Researcher: The target is a DUF882 domain-containing protein from Thermodesulfobacteriota: MAPALWNPKRSSHNQNRRHFLKTSLLALAGTVLPTSVWAYAGKTPSVRSLSFFHEHTREKLTVNYYKYGVYSRKALKKINYILRDHRSGDIHHMDTDLLDLLYVISRDLDTPGPFHIISGYRSPSTNSLLRKKSTGVAKSSYHMVGKAIDVSLPSIRLDKLRKTAVRLEAGGVGYYPQSEFVHVDIGPVRHW

The starting design is a 64-residue minibinder: MRRRRMSAARRRFMRRMLRRMERRYGGSGDPADRRRLALFRAAYAAYPDRPFSIVDIYAFYQSL

Predicted structure:
Amino acid sequence: MAPALWNPKRSSHNQNRRHFLKTSLLALAGTVLPTSVWAYAGKTPSVRSLSFFHEHTREKLTVNYYKYGVYSRKALKKINYILRDHRSGDIHHMDTDLLDLLYVISRDLDTPGPFHIISGYRSPSTNSLLRKKSTGVAKSSYHMVGKAIDVSLPSIRLDKLRKTAVRLEAGGVGYYPQSEFVHVDIGPVRHW
Amino acid sequence: MRRRRMSAARRRFMRRMLRRMERRYGGSGDPADRRRLALFRAAYAAYPDRPFSIVDIYAFYQSL
């Protein structure tokens, strides 16, 4: 379902929201009730999927990483593997907040992916090597702690991916049109 | 302690969504808009320690 803020076709969704509001108003007579808040949030997907294609390793993954309130450990292990440092082979835990942000981006853009991965986790040795080759590589990169990813969505214009990520205000966003990727992280809100 | 705290990333995201709601509906005289904002404020105030994901916060924001 497309987001109400980003989708002008929300007439049927507005009818459901109006019904929810009426029910919530009855529940809120004299009190604030957590149940009425969950009625609005009850449209949260019970199953969340991500799809990846790794530009360097050519590996593919489509996986239901969240099911019925639980992040699947088996699926997360597969995600950690495909997002590993392809230079060093090092595997690191990828933060589930980052995965959820990618999911929101894909839903806001109305695409199942796959996200084309340019870079996931960066080991300290890989990050140091890249810093020697470029002045733009941060000494303390969010890639080094599993909180950043460099991606594209081939069916989506790169500047549209960038604008969508920036609009969410969920972390840092870097635009690299020459290299054809957008950097996304879950650190402080900023863009470059 | 047994309950999980909301991460810094999730807190920032929810706060920014609240600020968007304030900009969009905060000056409105429409009772429906006032109600939407009141419900989101209550959700923000009531759940600082709930383990809401970024997806949960986004879905709630979209439902308003």
């Amino acid at each position: 379902m497309a987001p109400a803020l980003w989708n002008p076709k929300r007439s049927s969704h507005n009818q459901n929201r109006r019904h929810f509001l009426k029910t919530s108003l009855l529940a809120l007579a004299g009190t604030v009730l957590p149940t009425s808040v969950w009625a609005y949030a009850g449209k949260t997907p019970s199953v969340r999927s991500l799809s990846f294609f790794h530009e360097h390793t050519r590996e593919k993954l489509t996986v239901n990483y969240y099911k019925y309130g639980v992040y699947s450990r088996k699926a997360l292990k597969k995600i950690n593997y495909i997002l590993r440092d392809h230079r060093s082979g090092d595997i690191h835990h990828m933060d589930t907040d980052l995965l959820d942000l990618l999911y929101v981006i894909s839903r806001d853009l109305d695409t199942p992916g796959p996200f084309h991965i340019i870079s996931g986790y960066r080991s300290p040795s890989t990050n140091s090597l890249l810093r020697k080759k470029s002045t733009g590589v941060a000494k303390s990169s969010y890639h080094m702690v599993g909180k950043a990813i460099d991606v594209s969505l081939p069916s989506i214009r790169l500047d549209k991916l960038r604008k969508t990520a920036v609009r969410l205000e969920a972390g840092g966003v870097g635009y690299y049109p020459q290299s054809e990727f957008v950097h996304v992280d879950i650190g402080p809100v900023r863009h470059w | 302690m047994r309950r999980r705290r909301m991460s810094a990333a999730r807190r920032r995201f929810m706060r920014r969504m609240l600020r968007r709601m304030e900009r969009r509906y905060g000056g409105s005289g429409d009772p429906a808009d006032r109600r939407r904002l009141a419900l989101f404020r209550a959700a923000y105030a009531a759940y600082p320690d709930r383990p809401f994901s970024i997806v949960d916060i986004y879905a709630f924001y979209q439902s308003l």

Where does it sit?

Modeller: All structures and binding effects here are computed predictions, not measurements. The binder's first helix lays arginines against target Asp97 and Glu169. Its third helix meets target Arg48, Tyr103, Val104 and Asp108, while its second reaches Pro34.

Researcher: Binder Ile54, in the third helix, rests against target Asp97. What does I54Y do?

Modeller: The predicted effect is negative, and the design has no reliable placement on the target. The aromatic ring may be too bulky for this spot.

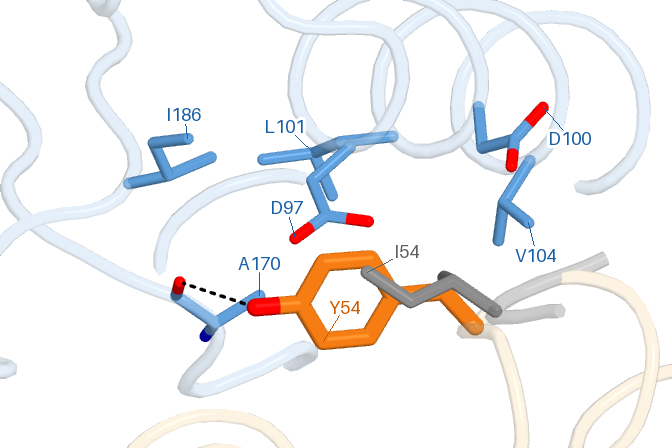
I54Y near target Asp97, Asp100 and Val104, with the old side chain gray, the new one orange and target residues blue. Each close-up shows one of several predicted models, with close polar atoms joined by dashes; the text counts only contacts that most of the models share.

Researcher: And A59T? Ala59, in the same helix, only grazes target Thr44.

Modeller: The modelled interface improves, so this becomes the parent sequence. The binder shifts, and Thr59 lies against target Lys43 and Thr44. Its larger side chain probably fills space that alanine leaves empty.

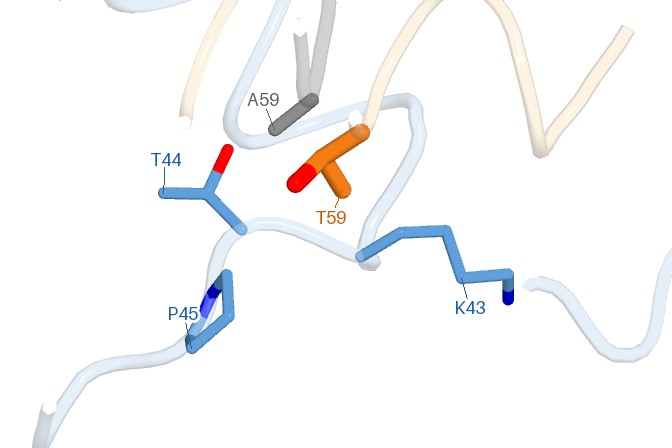
A59T beside target Lys43, Thr44 and Pro45.

Researcher: What about F40H+F52I? Phe40, in the second helix, has no consistent target contact, while loop residue Phe52 leans on target Trp38.

Modeller: That design is predicted to bind far worse than the parent sequence, and its position is uncertain. Losing aromatic packing against the tryptophan could matter, but the pair does not separate the two effects.

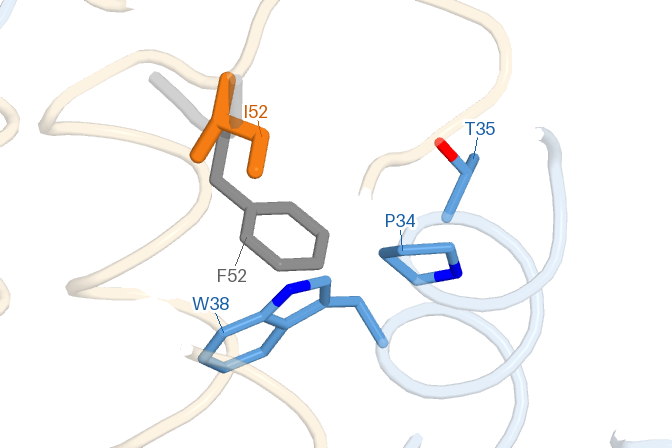
F52I laid onto the earlier design's pose, near target Pro34, Thr35 and Trp38.

Researcher: How does I54L fare, replacing the isoleucine against target Asp97 with its isomer?

Modeller: It is inferior by the score, with no dependable pose. Leucine is the same size but branches farther from the backbone. Taken with tyrosine, this suggests that shape matters here as well as bulk.

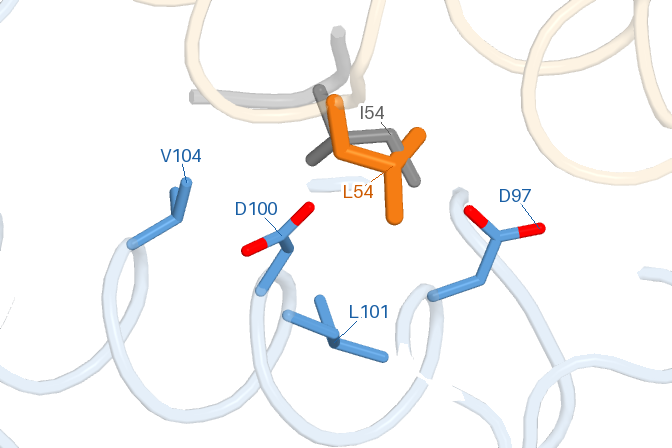
I54L among target Asp97, Asp100, Leu101 and Val104.

Researcher: Take F40N alone, at the phenylalanine with no lasting target contact.

Modeller: The modelled interface deteriorates sharply, leaving no trustworthy arrangement. Target contacts do not explain this. Phe40 may support the binder's own fold, which a polar replacement could unsettle. That would also fit F40H+F52I.

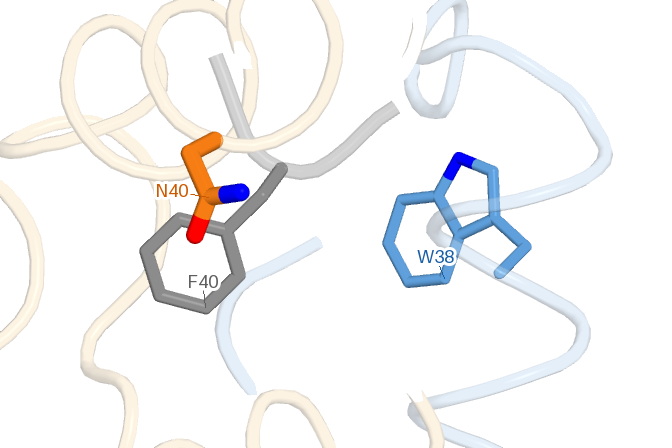
F40N shown with target Trp38.

Researcher: In the first helix, Arg10 forms a salt bridge with target Asp97, and Arg20 hydrogen-bonds to the backbone of target Arg167. What happens with R10E+R20W?

Modeller: The predicted effect is strongly negative, and the binder finds no convincing position. Glutamate would bring like charges together at Asp97, and tryptophan may be unable to reproduce the backbone bond. Either could be responsible.

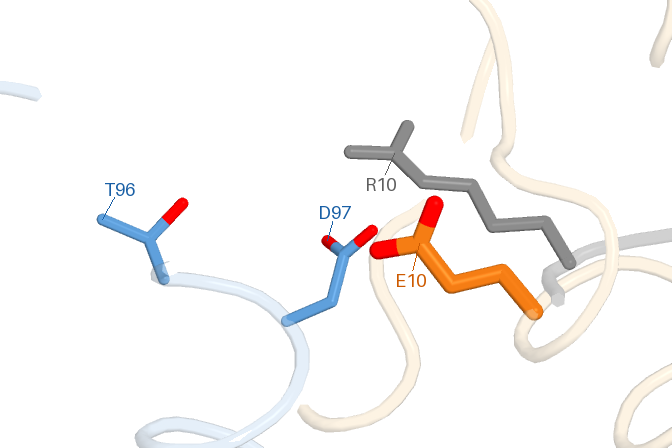
R10E next to target Thr96 and Asp97.

Researcher: Asp56, in the third helix, makes a salt bridge with target Arg48. What comes of D56G?

Modeller: This design is predicted to bind worse. The binder moves, Gly56 only brushes target Thr44, and binder Ser63 picks up contact with target Tyr40. Glycine gives up the salt bridge, offers no side chain for packing and tends to loosen helices, all of which may contribute.

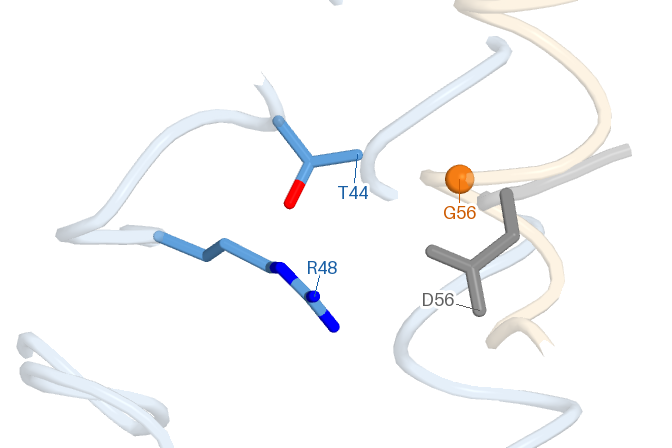
D56G with target Thr44 and Arg48.

Researcher: And F13L? In the parent sequence, this first-helix ring sits on target Ala170.

Modeller: The design is inferior by the score. Leu13 makes only glancing contact with target Leu168 and Glu169, and the pose changes. Binder Arg20 loses its bond to target Arg167, although Arg16 gains a hydrogen bond to the target's Glu169 backbone, and the Phe60 backbone gains one to target Tyr40. The broad ring probably covers this patch better than leucine can.

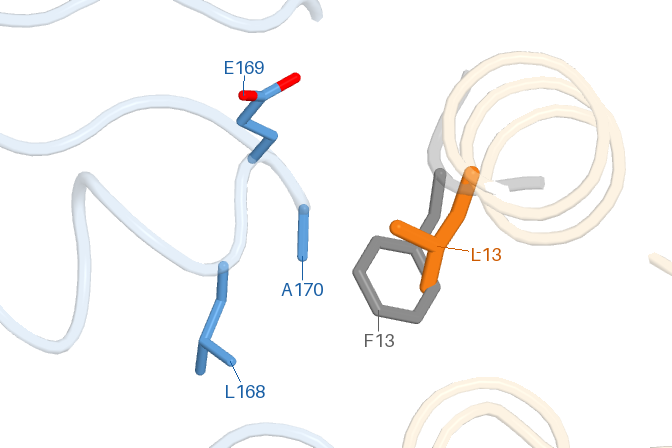
F13L by target Leu168, Glu169 and Ala170.

Researcher: Val55, in the third helix, nestles among target Arg48, Asp100, Tyr103 and Val104. What does V55L give?

Modeller: It is predicted to bind much worse, with no reliable pose. The pocket seems too closely fitted to accept an extra carbon and different branching.

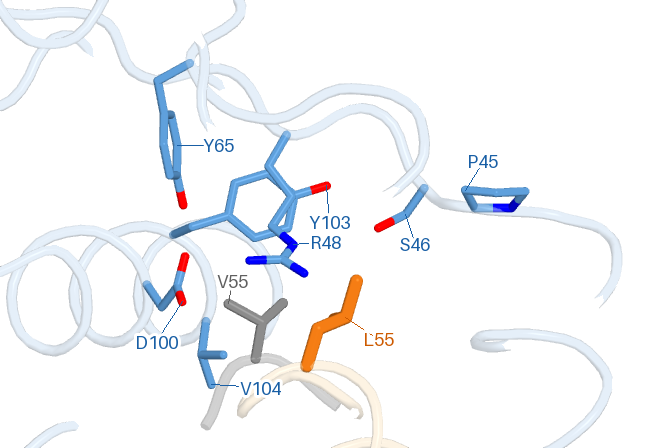
V55L surrounded by target Arg48, Asp100, Tyr103 and Val104.

Researcher: Consider M17L+R20Y in the first helix. Met17 just skims target Leu168, and Arg20 bonds to the backbone of target Arg167.

Modeller: The modelled interface deteriorates greatly, and the placement is unresolved. Both designs that put an aromatic residue at position 20 fare badly, which hints that arginine's long, flexible hydrogen-bond donor matters. Each carries a second substitution, however, so that remains unproven.

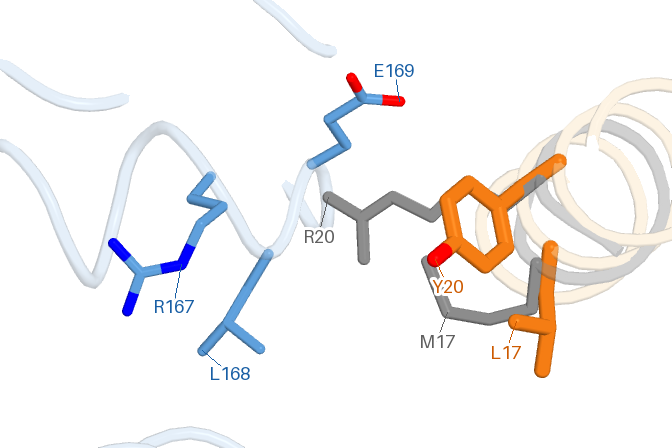
M17L+R20Y laid onto the earlier design's pose, by target Arg167, Leu168 and Glu169.

Researcher: What about V55D, where the valine touches target Arg48, Asp100, Tyr103 and Val104?

Modeller: It is far inferior by the score, and no credible pose emerges. Although Arg48 offers a positive charge, aspartate would be partly buried near Asp100 and would probably forfeit the nonpolar packing.

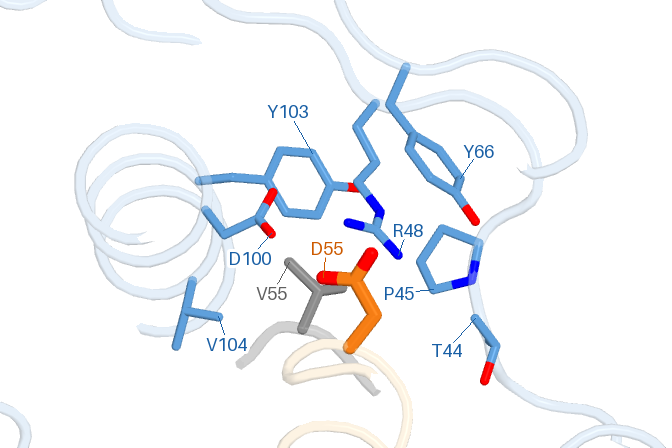
V55D laid onto the earlier design's pose, among target Arg48, Asp100, Tyr103 and Val104.

Researcher: How does D56E do, lengthening the acid that pairs with target Arg48?

Modeller: The predicted effect is positive, and D56E joins A59T in the parent sequence. In a shifted pose, Glu56 lies against target Thr44 without the salt bridge, and binder Phe52 leaves target Trp38. Since both glycine and glutamate lose the bridge, that loss alone cannot explain their outcomes. Glutamate's longer reach and greater liking for helices may make the difference.

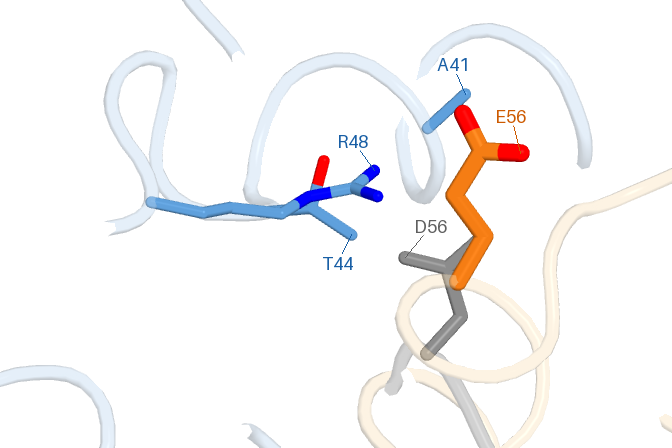
D56E near target Ala41, Thr44 and Arg48.

Researcher: And R19Q+I54N? Arg19, in the first helix, has no regular target partner, while Ile54 touches target Asp97.

Modeller: That pair is predicted to bind far worse, with no well-defined position. A smaller, polar asparagine probably loses isoleucine's fit, consistent with the other substitutions there, though R19Q may contribute.

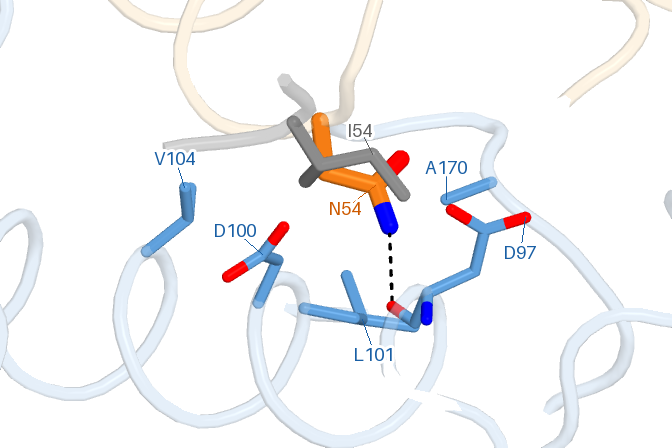
I54N near target Asp97, Asp100, Leu101 and Val104.

Researcher: In the current parent sequence, Val55 contacts target Arg48, Asp100 and Tyr103. What does V55S do?

Modeller: The predicted effect is heavily negative, and the pose is again unreliable. Serine probably underfills the pocket. Alongside leucine and aspartate, it suggests a need for both valine's shape and its nonpolar surface.

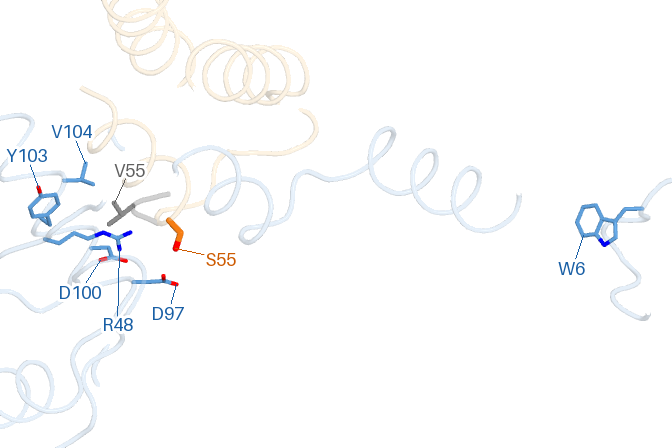
V55S among target Arg48, Asp100, Tyr103 and Val104.

Researcher: What about R50F+F60L? Loop residue Arg50 lies against target Trp38, and Phe60, in the third helix, against target Tyr40.

Modeller: This design is superior by the score, and both substitutions are kept. Phe50 contacts target Leu28 as well as Trp38, while Leu60 stays on Tyr40. Binder Val55 gains contact with target Thr44, and Glu56 forms a salt bridge with target Arg48. Phenylalanine plausibly suits that hydrophobic patch better than arginine, but neither substitution can be credited alone.

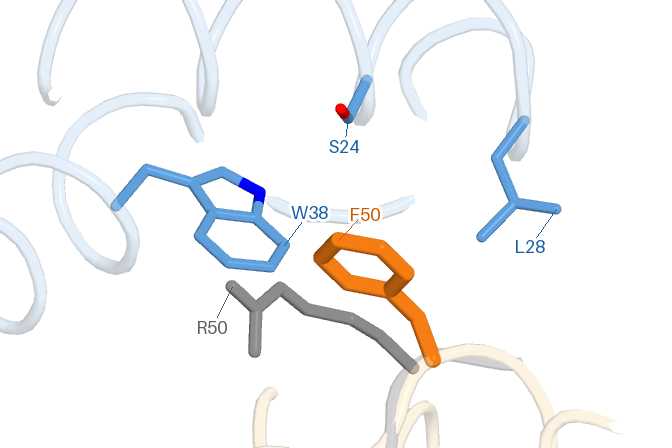
R50F near target Ser24, Leu28 and Trp38, with the old binder laid onto the new pose.

Researcher: Which design is best overall?

Modeller: The one carrying R50F+D56E+A59T+F60L, which has a confidently modelled interface and is predicted to bind far better than the start.

Its sequence is: MRRRRMSAARRRFMRRMLRRMERRYGGSGDPADRRRLALFRAAYAAYPDFPFSIVEIYTLYQSL

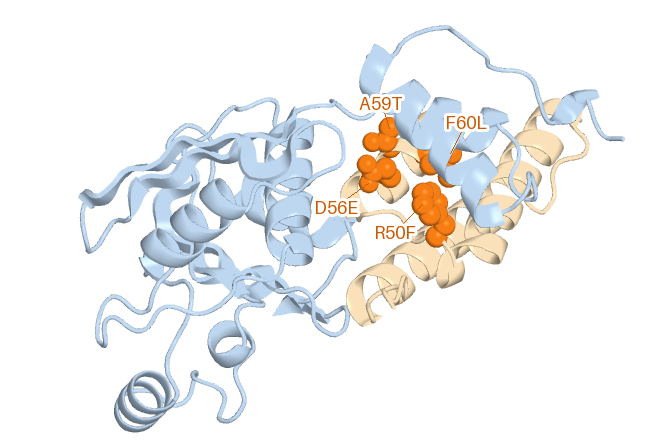
The final complex, with the target pale blue, the binder pale orange and side chains that differ from the start as orange spheres.

Researcher: What does this target want from a binder?

Modeller: The predictions favor a closely fitted nonpolar core: Val55 against target Arg48, Asp100 and Tyr103, Ile54 against Asp97, and the Phe13 ring on Ala170. Binder Tyr58 also covers target Val104 and Leu168 and hydrogen-bonds to Asp108, though no design varies it.

Around that core, the favored design keeps Arg10 at target Asp97, and Arg16 and Arg20 at Glu169, with Arg12 and Arg20 bonding to the target's backbone. These roles rest on modelled contacts and, for positions 10 and 20, paired substitutions. The predictions also favor Glu56 and Thr59 reaching target Thr44 and, as a pair, Phe50 on target Leu28 and Trp38 with Leu60 on Tyr40.

They argue against reshaping or adding polarity at binder positions 54 and 55, shrinking Phe13, placing glycine at 56, or making Phe40 polar, even though it has no consistent contact with the target.